The binder covered a mostly helical surface of the oxytetracycline polyketide synthase acyl carrier protein from Streptomyces rimosus, where exposed leucines lie among acidic side chains. All structures and binding effects described here were inferred by computation, not observed.

Target sequence: MTLLTLSDLLTLLRECAGEEESIDLGGDVEDVAFDALGYDSLALLNTVGRIERDYGVQLGDDAVEKATTPRALIEMTNASLTGASPSAGGAARDK

Starting minibinder, 64 residues: ERRILRLEGWEIEYEITEDENGTTIYDFRLRNRETGEEIPLSIDEASTSLREIHRILQDVIAAQ

Co-folded model of the target and the binder:
Amino acid sequence: MTLLTLSDLLTLLRECAGEEESIDLGGDVEDVAFDALGYDSLALLNTVGRIERDYGVQLGDDAVEKATTPRALIEMTNASLTGASPSAGGAARDK
Amino acid sequence: ERRILRLEGWEIEYEITEDENGTTIYDFRLRNRETGEEIPLSIDEASTSLREIHRILQDVIAAQ
């Protein structure tokens, strides 16, 4: 089981944005709101969807609304990963 | 404001307006990054949630 790191999230954010959306993610951005970084709600939802596919989690409708910063999204993702204990029989495999 | 996303080998161009009244997204165009094929897409944003918009985009791309 692989947890989401800040480095991984920043990579996904860069991959999910178009070329001219080259947003400066080189600084201390972990606590900066996504909208202050230049990400709109659809862009954030797109990134969340990528996380759900890559990590096999469901973050729900609340992720885009509640995970306003990279730190919050990482914490929400990893809580879902650790809450879906591997010994529970792999219920997340529905697809 | 005009934006571009990347989704599954495609670029999604769209207009977005976010203000105190909410978020409006329209004028979608999908372009395949490998072939340059372009598909215009009309979504009724007045009756379609953000999640449903994203789902429609995924479905259109998967049908290609």

The binder's first strand ran along target residues E15 to E20, forming backbone hydrogen bonds. Its second strand faced target D40, S41 and L42, and its helix crossed target L42, L45 and N46 and reached D61.

## Variant 1: H54L

H54, in the binder's helix, lay against target L42, L45 and N46 and hydrogen-bonded to N46. H54L scored slightly below the starting design and was dropped. Leucine kept both target leucine contacts but lost N46, and the missing hydrogen bond may explain the small cost.

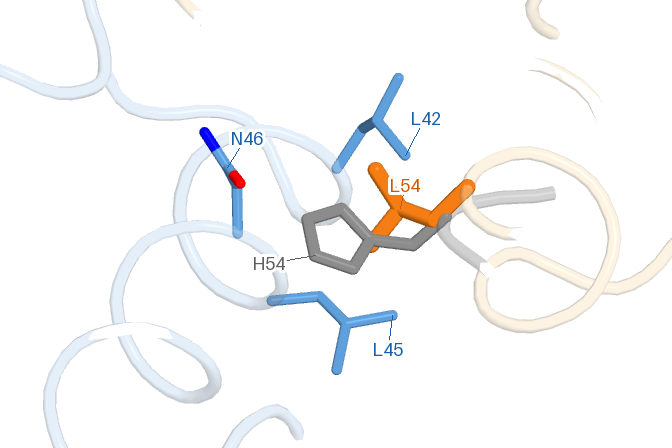
H54L beside target L42, L45 and N46, with the old side chain gray, the new one orange and target residues blue. Only one of the repeated predictions is pictured each time, with dashes for its possible hydrogen bonds; only those that persist from model to model count as bonds in the text.

## Variant 2: L7S

L7, in the binder's first strand, only grazed target N46. L7S was predicted to be harmless, but brought no gain and was not kept. Serine just brushed target N46 and R53, suggesting that neither side chain contributed much.

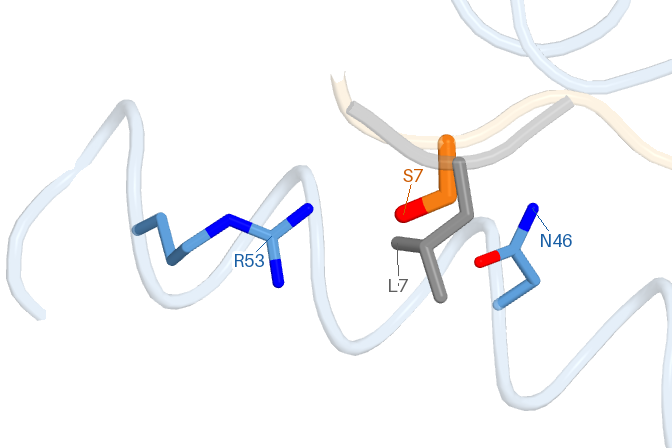
L7S with target N46 and R53.

## Variant 3: E1S, R6Y, H54L

Binder R6 lay along target E15 to E19, with a salt bridge to E19 and a hydrogen bond to the A17 backbone. Binder H54 met target L42, L45 and N46, while binder E1 had no stable contact. The variant scored above the start and became the running best.

Y6 covered target E15 to G18, giving up the salt bridge but keeping its backbone hydrogen bonds to C16 and N46. L54 touched target L45 and N46. Since S1 stayed free and H54L alone had not helped, the aromatic ring seemed the likeliest contributor, though this variant did not isolate it.

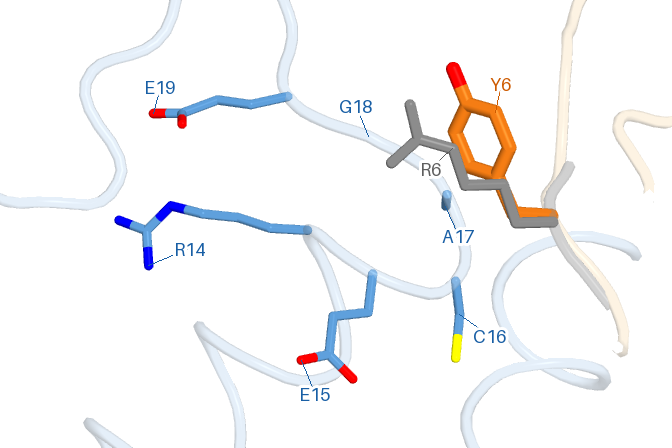
R6Y alongside target R14 to E19.

## Variant 4: L5I

In the first strand, binder L5 rested on target L42 and N46. L5I was predicted to be helpful and was carried forward. Isoleucine held both contacts and added target A43. Its β-branched side chain suits a strand and may also have fitted this patch more closely.

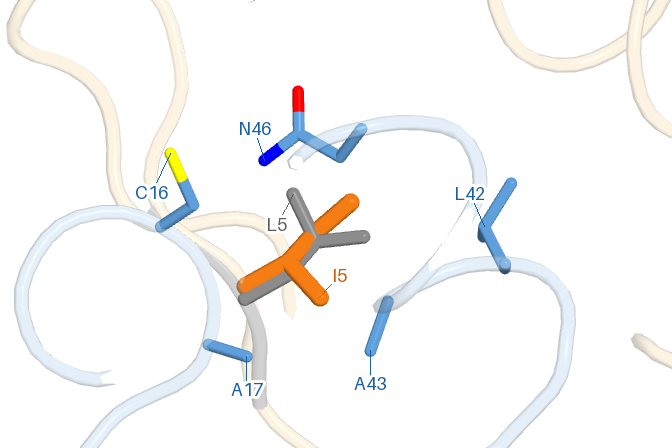
L5I among target C16, A17, L42, A43 and N46.

## Variant 5: S42T, D44S, A46K, S47G

These residues, in the binder's fourth strand and following loop, had no lasting target contact. The variant scored about level with the running best and was set aside. The replacements also stayed clear of the target, and small contact shifts elsewhere apparently balanced out.

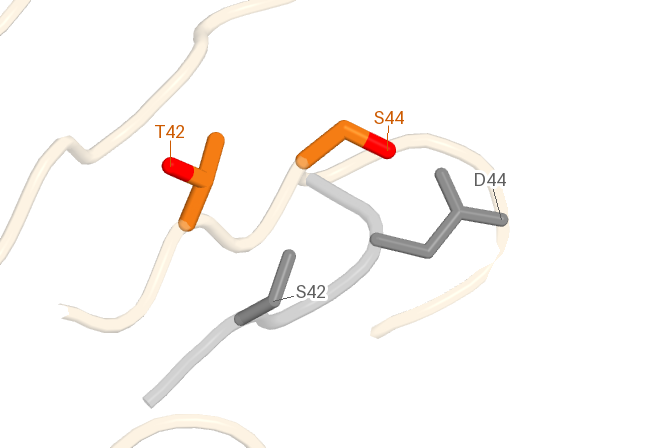
S42T and D44S, with no target residue near enough to draw.

## Variant 6: E18S, L50W, R51T

Binder E18, in the second strand, touched target D40 and hydrogen-bonded to S41. In the helix, binder L50 met target S41, and binder R51 lay on target L45 with a salt bridge to D61. Together the mutations were predicted to be harmful and were discarded.

S18 lost contact, W50 touched target S41 and L42, and T51 met target D61 without a charge pair, although binder R55 formed one instead. The lost polar contacts or the bulky tryptophan could have been responsible.

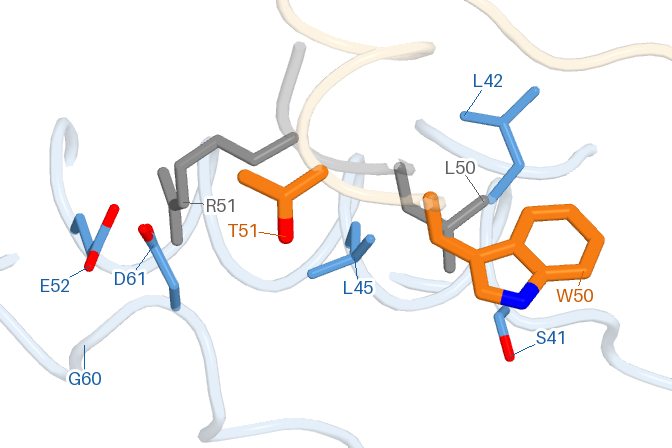
R51T and L50W near target S41, L42, L45 and D61.

## Variant 7: Y6R, A46S, L54Y

Binder Y6 covered target E15 to A17, binder L54 met target L45 and N46, and binder A46 sat away from the interface. This combination scored below the running best and was not kept.

R6 made hydrogen bonds to the target backbone and a salt bridge with target E20, and Y54 hydrogen-bonded to target N46. Meanwhile, binder R3 lost its salt bridge to target D40. The new polar contacts may not have repaid that loss and the packing given up at position 6.

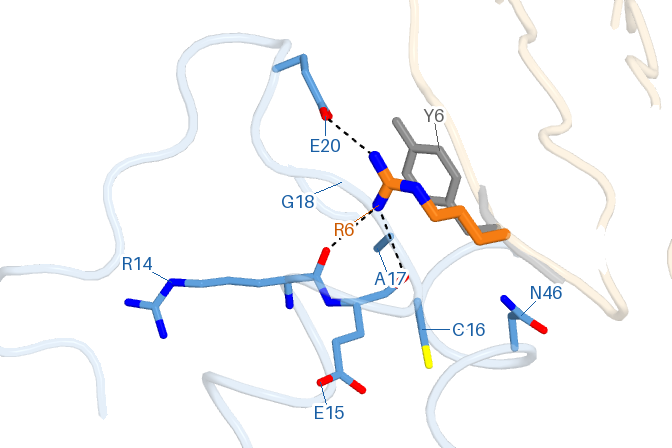
Y6R with target R14 to G18, E20 and N46.

## Variant 8: E15R, E45Q, S47G, T48N

Neither binder E15, in the second strand, nor the three loop residues touched the target consistently. The variant scored above the running best and replaced it.

The new side chains made no stable contacts either, but binder Y26, F28 and L50 now gathered on target L42, while binder I25 left it. The benefit may have come from this repacking, or from removing negative charge from a binder facing an acidic protein. No single mutation could be credited.

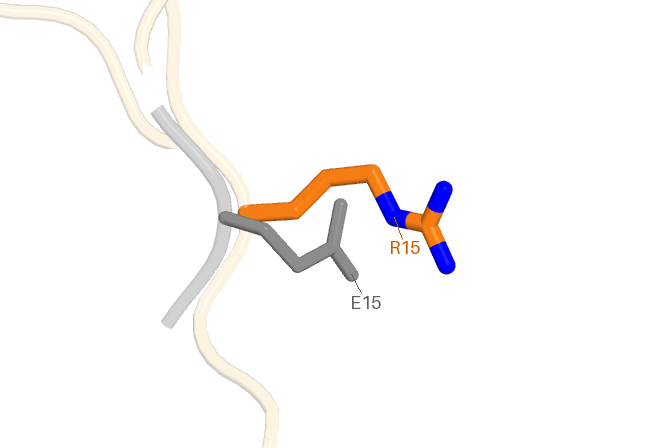
Binder mutation E15R, with no target residue within drawing range.

## Variant 9: R15P, Y26R, Q45K, Q58R

Binder Y26, in the third strand, rested on target L42, and binder Q58, in the helix, skimmed target R53. Binder R15 and Q45 were off the interface. The set was predicted to be very harmful and was dropped.

R26 no longer reached target L42, and R58 placed a positive charge near target R53. Proline, lacking a backbone NH, could also have disturbed the second strand. Any of these might have contributed.

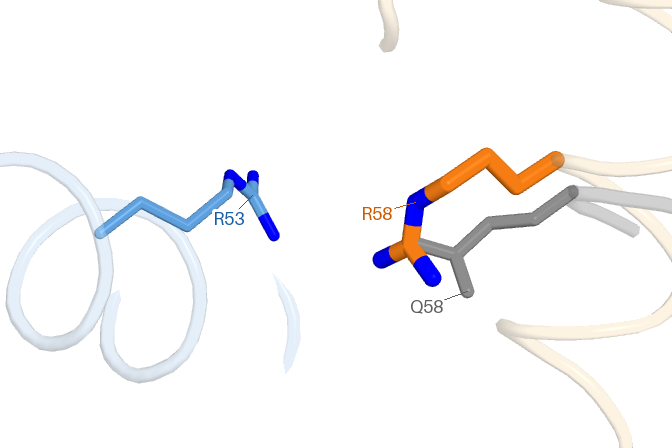
Q58R next to target R53.

## Variant 10: Y6R

Binder Y6, lying across target E15 to G18, was returned to arginine on its own. The reversal scored below the running best, so tyrosine stayed. R6 kept the backbone hydrogen bonds to target C16 and N46 and added one to the R14 backbone, but packed against C16 alone. This stretch appeared to favor a broad ring over a flexible positive side chain, despite its glutamates.

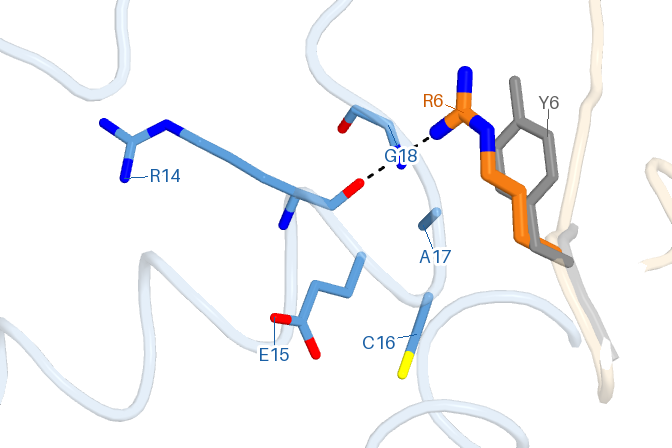
Y6R against target R14 to G18.

## Variant 11: L50A

From the helix, binder L50 spanned target S41, L42 and L45. L50A scored far below the running best and was discarded. Alanine reached only target S41, probably leaving the two leucines less well covered. Binder R3 also lost its salt bridge to target D40, and binder Y6 lost some packing, suggesting a wider shift.

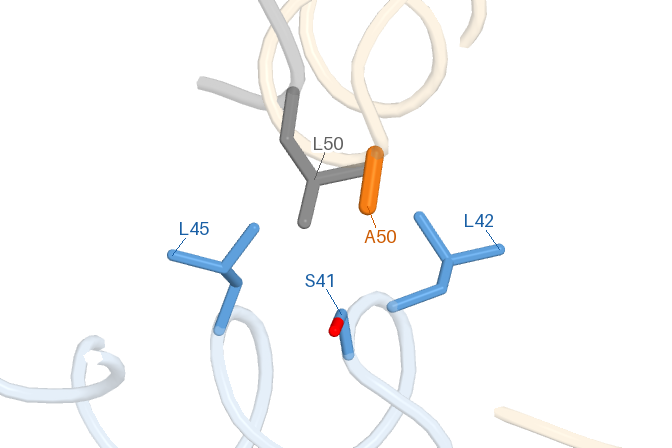
L50A facing target S41, L42 and L45.

## Variant 12: R2N, I4W, Y14V, Y26V

Binder R2 and I4 lightly touched target E20 and A17, respectively. Binder Y14 and Y26 both lay on target L42, and Y14 also hydrogen-bonded to target D40. Predicted to be strongly harmful, the variant was dropped.

The binder could not be placed reliably on the target, so no new contacts could be read. Removing two aromatic rings from around target L42 was a plausible cause, but could not be separated from the other mutations.

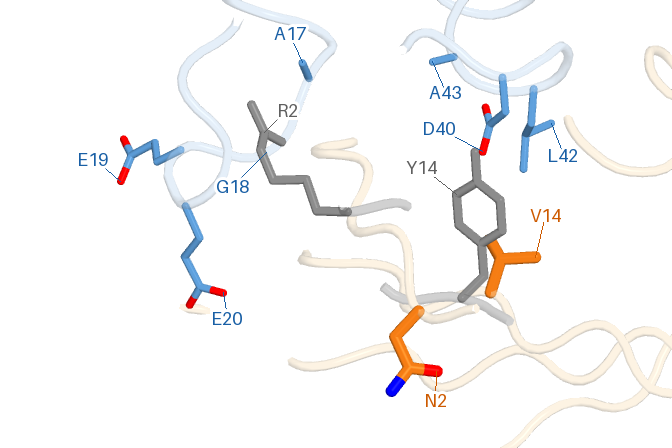
Y14V and R2N with target A17 to E20, D40, L42 and A43.

## Variant 13: I4K

Binder I4, in the first strand, made only glancing contact with target A17. I4K scored about the same as the running best, which was retained. Lysine touched A17 just as lightly, consistent with a side chain at the margin of the interface.

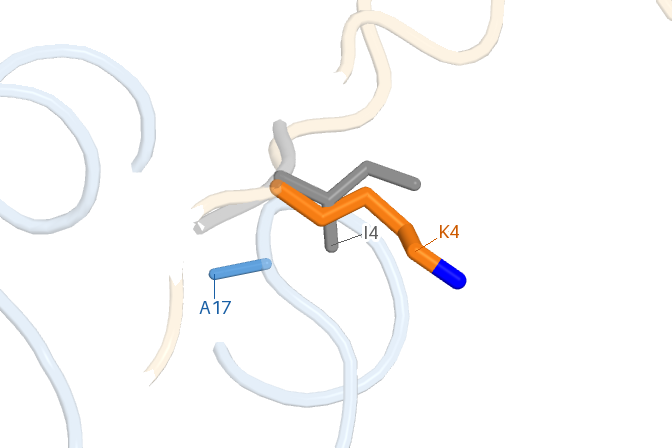
I4K near target A17.

## Variant 14: R51Y

Binder R51 leaned on target L45 and formed a salt bridge with D61. Tyrosine here was predicted to be harmful and was not adopted. Y51 touched target L45, G60 and D61 and hydrogen-bonded to the latter two, while binder L50 slipped off target L45. The added neutral contacts apparently did not make up for the charge pair and lost packing.

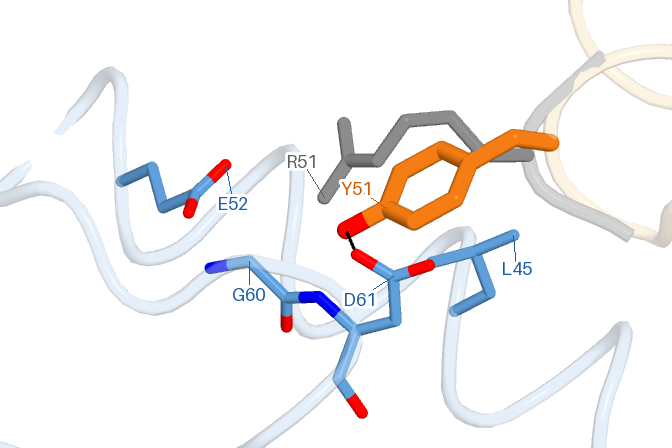
R51Y with target L45, E52, G60 and D61.

## Variant 15: S42T, Q45K, L50A

Binder L50 covered target S41, L42 and L45, whereas binder S42 and Q45 had no regular contact. The variant scored slightly below the running best and was not kept. A50 again reached only target S41, and binder T42 and K45 stayed off the interface. The contacts did not explain why the cost was so much smaller than for L50A alone.

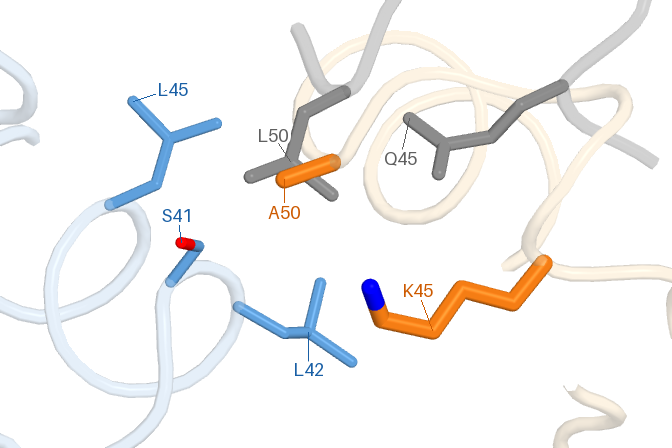
L50A and Q45K with target S41, L42 and L45.

## The final design

Variant 8 was the best overall and scored far above the start, with a confidently predicted interface. It carried E1S, L5I, R6Y, E15R, E45Q, S47G, T48N and H54L.

Final sequence: SRRIIYLEGWEIEYRITEDENGTTIYDFRLRNRETGEEIPLSIDQAGNSLREILRILQDVIAAQ

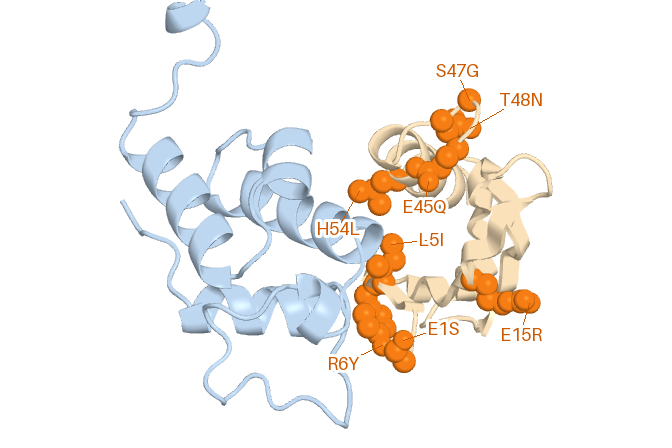
The final complex, with the target pale blue, the binder pale orange and side chains that differ from the start as orange spheres.

The predictions favored a binder that surrounded target L42 with nonpolar and aromatic side chains, here I5, Y14, Y26, F28, L50 and L54, the last two also covering target L45. In the binder's first strand, isoleucine was preferred to leucine at position 5, and tyrosine to arginine at position 6, whose backbone bonded to target C16 and N46. Around this core, binder R3 and R51 paired with target D40 and D61, respectively, and binder Y14 hydrogen-bonded to D40. Binder positions 4 and 7 tolerated the polar replacements tried, and a less acidic binder surface may have helped.

The predictions argued against shrinking binder L50 to alanine or trading the R51 salt bridge for tyrosine's neutral contacts. Less certainly, because these mutations came in groups, they disfavored removing binder Y14 or Y26, putting proline in a strand, and placing a positive charge beside target R53.